Researcher: The target is the flagellar protein FlgN from Bacillaceae, or possibly one domain of it, and the starting design is a minibinder of 85 residues.

Target sequence: MVQELIQIFQAMTVVHERFNEQAFKKEEVIKKGDMAGLDQVLKGESALIQHLRKLENTRQHLIQQWMDEKGLVKENVTMDQLLPLLPEKEREDLSNWQNRLVIEIQKLKEQNELNRQMLEDSLRFVNLSLDAMHPQNQFSSYSGTGENEDEDDFDPGKRSLFDSKV

Starting design: SDEEEEVEEEIEEIKEEIEELKEELKKLKKKLKKLKGSGGLAEFLKKIISAISIKINFLESHQKQLEYMLRLVRQLNIKKNNSNQ

Folding the sequences together gives this model.
């Protein structure tokens, strides 16, 4: 029924609000260099992702049930295809909740990109250390005095996927 | 759509980075295992291994989030950025 579909969108919106709270906490722990805190936030995110996947699956099943009850033979119905089929009041209610959900999703996407960039910056020493230990550095294979440690002088930051993303 | 393609490309880039980091993690764990003592190099490797492990976990969570969002973009028409107002 349409009310059950509206309730699913409400639940998805609430779970995304919680997800955005976690994403803000993730920003804080990355800024502090709190790696144990980051690990805990990531574990909490896994549970939220599983919850969202279940809600999305329920949403799809409800839409398919509704289409079947109406005698409409369509699969993979999108919201753009569904909304015009609803009575005006239910269409408005569902559209309002969908818009609220979209706002939360867009906030989360933006925060995730920020958090990814901040983590990369925070772990720059790792990239430098890996580059210094890179076995293809001809410098270390030639010097006998390199026995103290690897002499990789290359900047591992160049191997980042960020440069190829654009 | 262009937004779907951007998300798909980002997912593939993240997958590649995860695989590269997992290979590096494997190499570093072997190097650490060969170090019998506790010296400063062993402690340094432990810190690098821990940081790479956390980065892998972060990227795996990010990948799962993007895969979920891609599914929703296809269903909810999210990329249209307000033209309805």
């Amino acid at each position: 029924m349409v009310q059950e579909l509206i309730q699913i969108f409400q639940a998805m919106t609430v779970v995304h609000e919680r997800f955005n709270e976690q994403a803000f906490k993730k920003e804080e722990v990355i800024k502090k260099g709190d790696m144990a805190g980051l690990d805990q936030v990531l574990k909490g995110e896994s549970a939220l992702i599983q919850h969202l996947r279940k809600l999305e699956n329920t949403r799809q099943h409800l839409i398919q049930q509704w289409m079947d009850e109406k005698g409409l033979v369509k699969e993979n119905v999108t919201m753009d295809q569904l909304l015009p089929l609803l009575p005006e009041k239910e269409r408005e209610d569902l559209s309002n909740w969908q818009n609220r959900l979209v706002i939360e999703i867009q906030k989360l996407k933006e925060q995730n990109e920020l958090n990814r960039q901040m983590l990369e910056d925070s772990l720059r020493f790792v990239n430098l250390s890996l580059d210094a230990m890179h076995p293809q550095n001809q410098f270390s294979s030639y010097s006998g005095t390199g026995e103290n440690e690897d002499e990789d002088d290359f900047d591992p930051g160049k191997r980042s996927l960020f440069d190829s993303k654009v | 759509s262009d937004e779907e393609e951007e998300v798909e490309e980002e997912i593939e880039e993240i997958k590649e980075e995860i695989e590269e980091l997992k290979e590096e993690l494997k190499k570093l764990k072997k190097k650490l295992k060969k170090l019998k003592g506790s010296g400063g190099l062993a402690e340094f490797l432990k810190k690098i291994i821990s940081a790479i492990s956390i980065k892998i976990n972060f990227l795996e969570s990010h990948q799962k989030q993007l895969e979920y969002m891609l599914r929703l973009v296809r269903q909810l028409n999210i990329k249209k950025n307000n033209s309805n107002q």

Where does the binder sit?

Modeller: On a largely helical surface that mixes hydrophobic and charged side chains. The binder's second helix makes most of the contacts, helped by its first. All structures and outcomes here are computed, and none is measured.

Researcher: What does p.Glu10Met/p.Ala51Ile do to the binder?

Modeller: It is predicted to be advantageous, and becomes the working design. In the first helix, Glu10 forms a salt bridge with target Arg116 but sits near the like-charged Glu113. Met10 instead lies against target Lys109 and Glu113. In the second helix, Ile51 reaches target Met35, Leu123 and Val126, where alanine makes little contact. Less repulsion and more hydrophobic burial may both help.

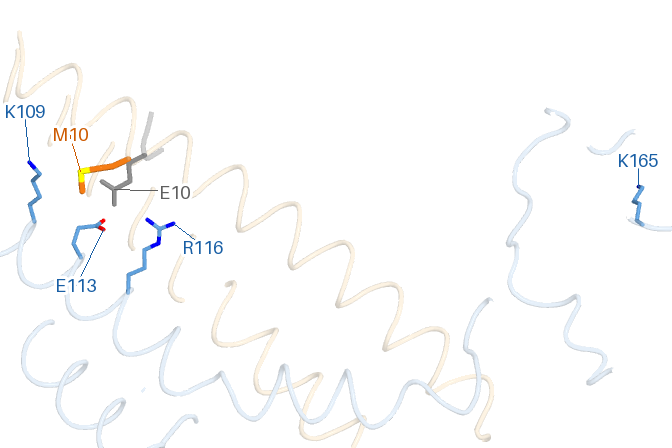
The change p.Glu10Met near target Lys109, Glu113 and Arg116, with the old side chain gray, the new one orange and target residues blue. The close-ups each come from a single predicted structure, whose polar contacts are dashed; the text goes by what most predictions agree on, which may be fewer bonds.

Researcher: And p.Glu24Gln/p.Asn82Glu?

Modeller: The ranking hardly moves, so neither is kept. Gln24, in the first helix, gives up the contact with target Leu130, apparently at little cost. Loop position 82 has no lasting partner either way.

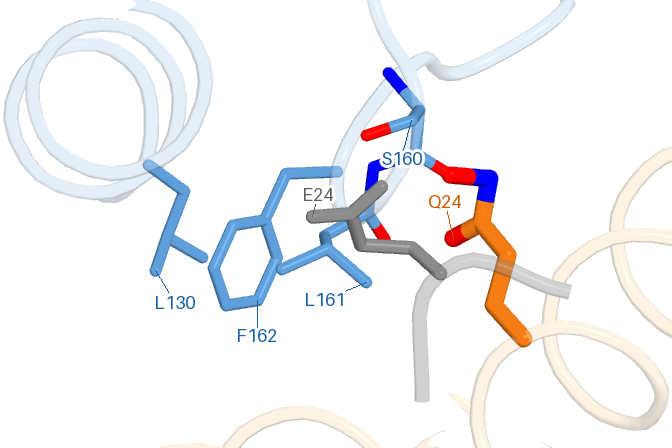
The change p.Glu24Gln, with target Leu130, Leu161 and Phe162.

Researcher: What about p.Met10Lys/p.Lys30Gln?

Modeller: That is a poorer predicted binder, and is set aside. Lys10 gains a salt bridge to target Glu113, but loses methionine's contact with Lys109 and brings positive charge near Arg116. Position 30 stays off the target, so I suspect position 10, where either charge meets a like-charged neighbour.

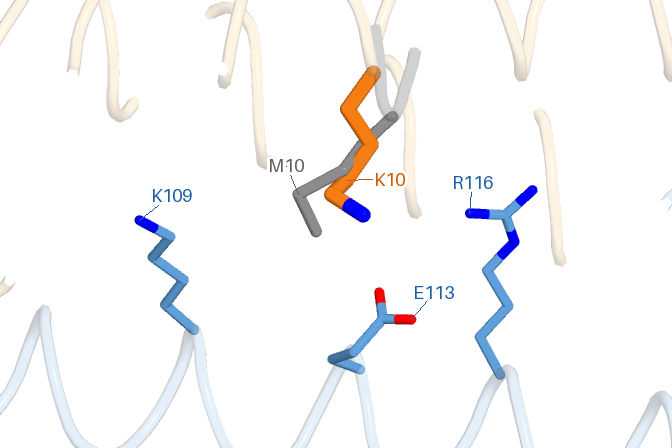
The change p.Met10Lys, with target Lys109, Glu113 and Arg116.

Researcher: How does p.Lys30Glu/p.Lys31Glu/p.Leu76Ala fare?

Modeller: It is predicted to be tolerated, with no gain to carry forward. Position 30 remains free, and Glu31 loses lysine's hydrogen bond to the backbone of target Met133. Late in the second helix, Leu76 rests on target Phe9, Met79 and Gln98, while alanine only grazes that area. These contacts seem dispensable, though new ones elsewhere may compensate.

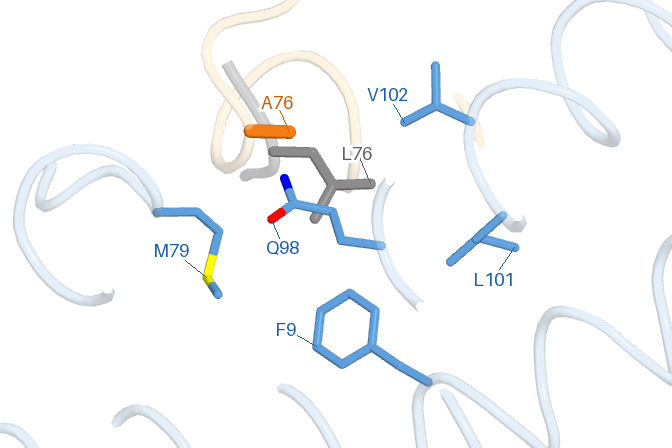
The change p.Leu76Ala, with target Phe9, Met79 and Gln98.

Researcher: What happens with p.Phe58Trp/p.Leu76Phe?

Modeller: It is expected to reduce affinity sharply, so the working design stands. Midway along the second helix, Phe58 nestles among target Lys26, Leu38, Leu42, Asn115, Arg116 and Leu119. Tryptophan loses Leu38 and Asn115, while Phe76 adds target Arg59 and Leu101. The larger rings may fit awkwardly, but I cannot separate their effects.

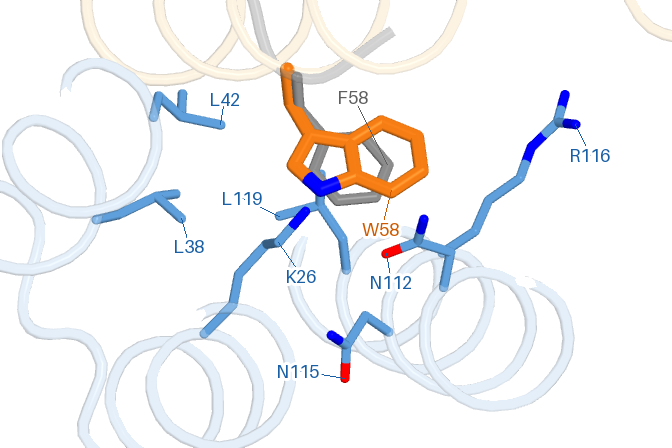
The change p.Phe58Trp, with target Lys26, Leu38, Leu42, Asn115 and Leu119.

Researcher: And p.Glu3Pro/p.Glu17Val/p.Leu72Val?

Modeller: This design ranks lower and is dropped. The first helix loses the salt bridges from Glu3 to target Lys109 and from Glu17 to target Arg116. In the second helix, Val72 touches target Glu56, where leucine only brushes Met12, Glu56 and Ile105. The missing charge pairs are a plausible cause.

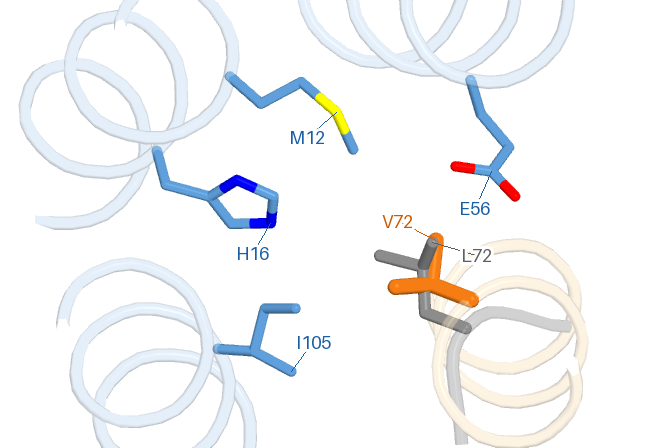
The change p.Leu72Val, with target Met12, Glu56 and Ile105.

Researcher: What comes of p.Lys55Phe/p.His62Phe/p.Leu72Phe, all in the second helix?

Modeller: Together they are expected to enhance affinity, and this becomes the working design. Phe55 trades lysine's salt bridge with target Glu120 for packing there, still touching Leu119 and Leu123. Phe62 stays against target Asn112 and Glu113 without histidine's hydrogen bond. Phe72 reaches target Phe9, Arg59, Leu101 and Ile105, filling space that leucine scarcely uses. Broad nonpolar rings probably suit these surfaces, but the pose also shifts, and no single change can take the credit.

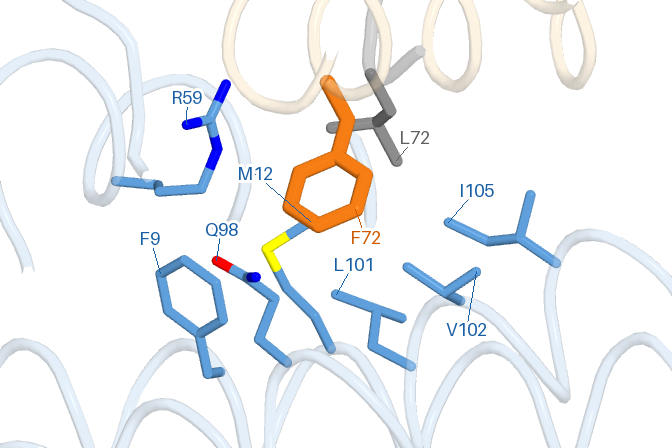
The change p.Leu72Phe, with target Phe9, Arg59, Leu101 and Ile105.

Researcher: How about p.Lys31Arg/p.Ile54Val?

Modeller: Predicted binding is essentially unchanged, and neither is adopted. Position 31 only skims the target with either residue. In the second helix, Val54 keeps target Leu38 and Asp39 but loses Met35, so a smaller branched side chain seems sufficient.

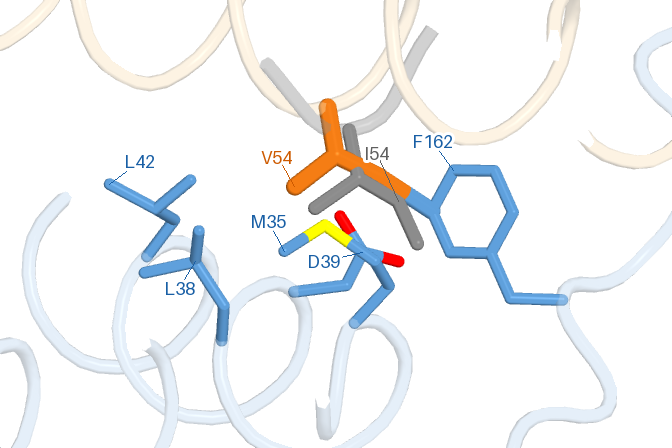
The change p.Ile54Val, with target Met35, Leu38 and Asp39.

Researcher: And p.Met10Arg/p.Phe58Ile?

Modeller: It is predicted to be very damaging, and is discarded. Arg10 pairs with target Glu113 but loses the contact with Lys109, much as lysine does. Ile58 touches target Leu38, Leu42 and Leu119, yet misses Lys26, Asn112, Asn115 and Arg116, and the pose shifts. Hydrophobicity alone may not replace the flat ring, though Arg10 could share the blame.

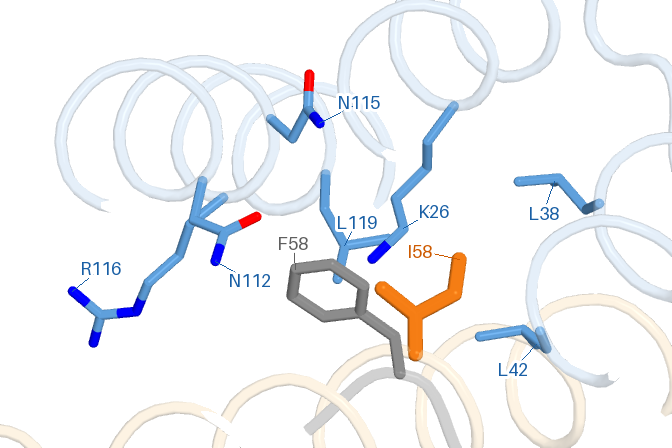
The change p.Phe58Ile, with target Lys26, Leu42, Asn115, Arg116 and Leu119.

Researcher: What does p.Glu17Leu/p.Ile54Lys/p.Phe58Ala give?

Modeller: A poorer predicted binder, so the working design stays. Leu17 loses the salt bridge with target Arg116. Lys54 gains one with target Asp39 but leaves Leu38. Ala58 retains only target Leu42, presumably leaving a cavity. The contacts do not explain why this design suffers less than the one with Ile58.

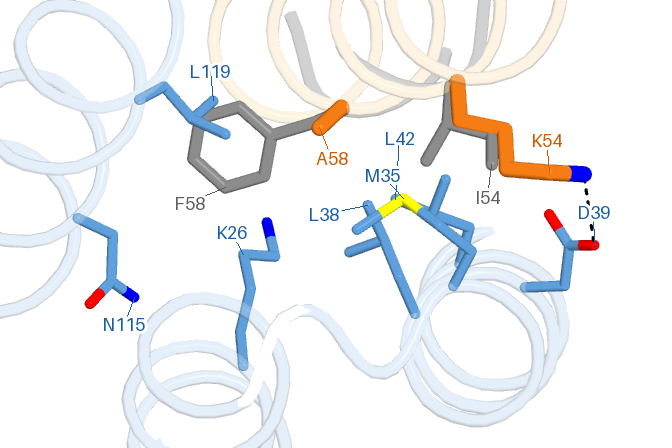
The changes p.Phe58Ala/p.Ile54Lys, with target Met35, Leu38, Asp39 and Leu42.

Researcher: Where does p.Glu13Gln/p.Leu21Phe/p.Gln75Ile land?

Modeller: About level with the working design, which it does not replace. In the first helix, Gln13 loses a salt bridge to target Arg116, while Phe21 gains firmer contact with Leu123. At the end of the second, Ile75 swaps a hydrogen bond to target Arg59 for packing and keeps the backbone bond to Met79. Gains and losses may cancel.

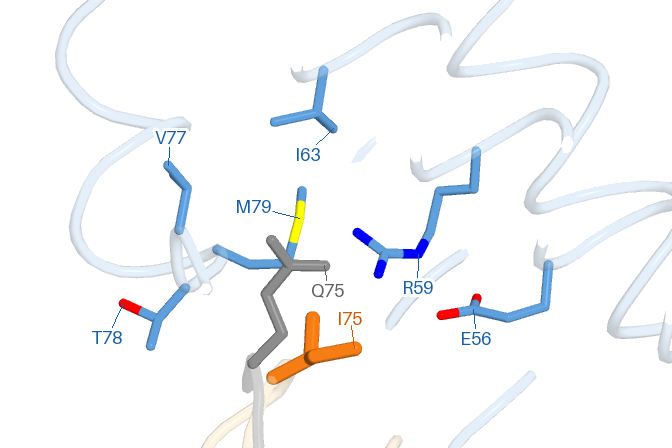
The change p.Gln75Ile, with target Arg59, Ile63 and Met79.

Researcher: And p.Ile14Val/p.Phe62Leu/p.Leu76Glu?

Modeller: That ranks lower and is not kept. The binder adopts a different pose: Val14 leaves target Arg116, Leu62 moves from target Asn112 and Glu113 to His16, Ile105 and Leu108, and Glu76 leaves target Met79 and Gln98 to pair with Arg91. With so much rearranged, the contacts cannot identify the cause.

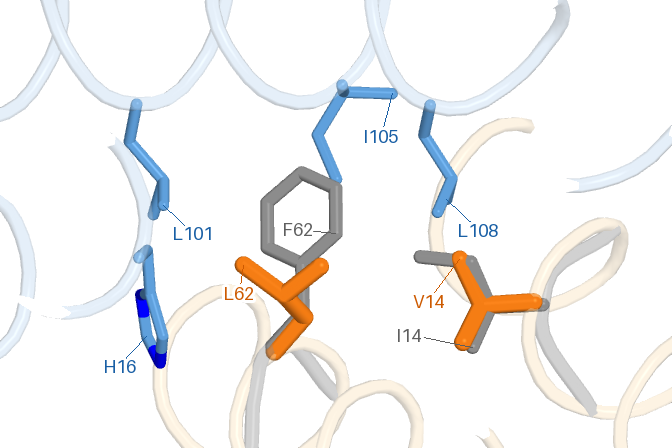
The changes p.Phe62Leu/p.Ile14Val, with the old binder laid onto the new pose beside target His16, Ile105 and Leu108.

Researcher: What is the effect of p.Phe55Leu/p.Leu66Ile?

Modeller: The pair is expected to reduce affinity, and is left behind. Leu55 holds target Leu119 but no longer spans Glu120 and Leu123. Ile66, also in the second helix, loses target Lys109. Both remain hydrophobic, so reach and shape probably matter.

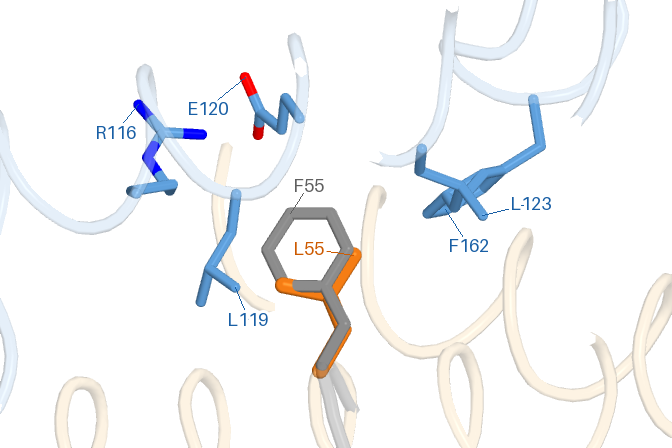
The change p.Phe55Leu, with target Leu119, Glu120 and Leu123.

Researcher: How does p.Ile54Glu/p.Gln65Val/p.Tyr68Trp compare?

Modeller: It ranks far lower and is rejected. No reliable placement emerges, so only the old contacts can be described. Ile54 sits beside target Asp39, which could repel glutamate. Gln65 touches target Phe19 and hydrogen-bonds to Glu45 and Asn112, bonds that valine's side chain cannot make. Tyr68 lies along target Leu52, Arg53 and Glu56, where tryptophan might be too bulky. Any of these could be responsible.

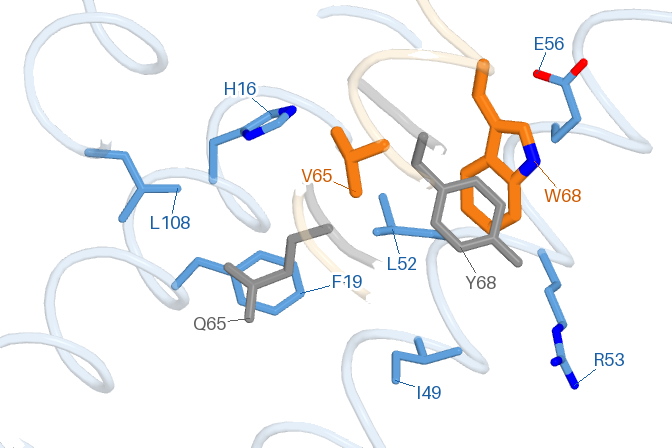
The changes p.Tyr68Trp/p.Gln65Val, with target Phe19, Leu52, Arg53 and Glu56.

Researcher: And p.Leu41Met/p.Ile51Glu?

Modeller: Both together are predicted to be tolerated, leaving the working design as it is. Early in the second helix, Met41 keeps target Met133 and adds Phe139. Glu51 touches target Met35 just as isoleucine does in this pose, suggesting that position 51 need not be hydrophobic here.

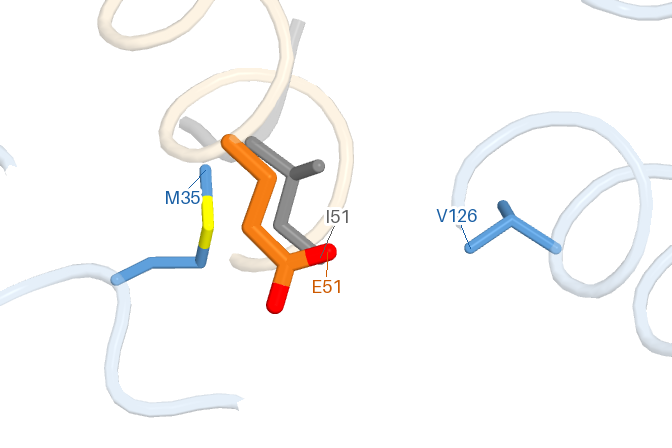
The change p.Ile51Glu, with target Met35 and Val126.

Researcher: What about p.Asn57Ser/p.Ser61Asn/p.Met69Ala?

Modeller: It ranks about the same and is not carried forward. Along the second helix, position 57 remains marginal. Asn61 preserves serine's hydrogen bond to target Glu45, adds one to the Leu42 backbone and touches Ile49. That may offset Ala69 giving up most of methionine's contact with target Ile105 and Lys109.

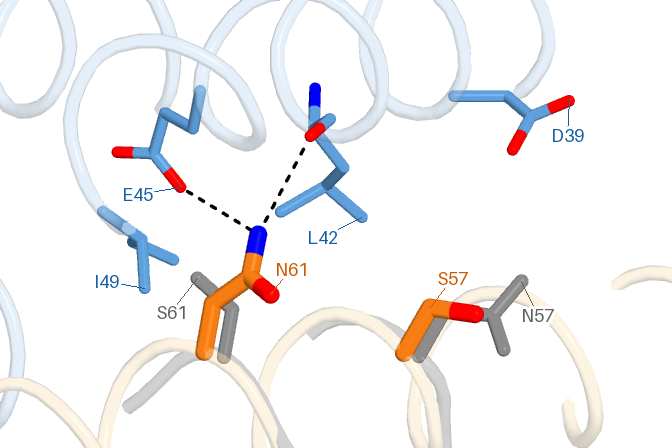
The changes p.Ser61Asn/p.Asn57Ser, with target Leu42, Glu45 and Ile49.

Researcher: Which design is best overall?

Modeller: The one carrying p.Glu10Met/p.Ala51Ile/p.Lys55Phe/p.His62Phe/p.Leu72Phe. It is a better predicted binder than the start, with a confidently modelled interface.

Final design: SDEEEEVEEMIEEIKEEIEELKEELKKLKKKLKKLKGSGGLAEFLKKIISIISIFINFLESFQKQLEYMLRFVRQLNIKKNNSNQ

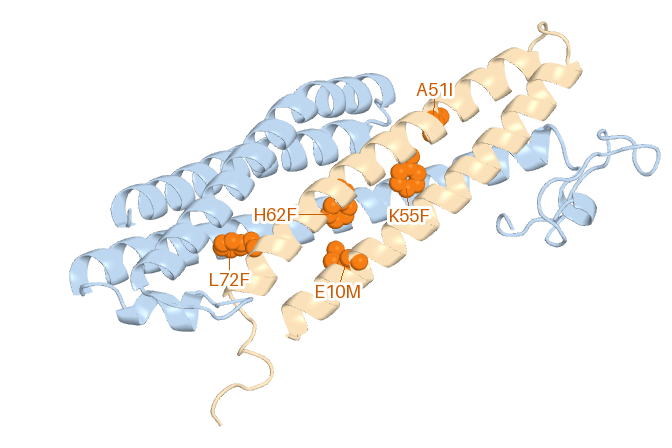
The whole final complex, with the target pale blue, the binder pale orange and side chains that differ from the start as orange spheres.

Researcher: So what does this target want from a binder?

Modeller: The predictions favor a row of phenylalanines along the second helix. Binder Phe55 covers target Leu119 and Leu123, Phe58 sits among Lys26, Leu42 and Leu119, Phe62 lies over Asn112 and Glu113, and Phe72 meets Phe9, Leu101 and Ile105. Between them, polar side chains at binder positions 61 and 65 hydrogen-bond to target Glu45.

On the first helix, they favor neutral methionine at position 10 and glutamates at 3 and 17, facing target Lys109 and Arg116. Binder positions 24, 30, 31, 57 and 82 appear permissive.

They argue against charge at binder position 10, shrinking the rings, or replacing Phe58, even with tryptophan. Charge at 54 and altering Gln65 or Tyr68 also call for caution. Since every design combines changes, these preferences for individual positions remain inferences.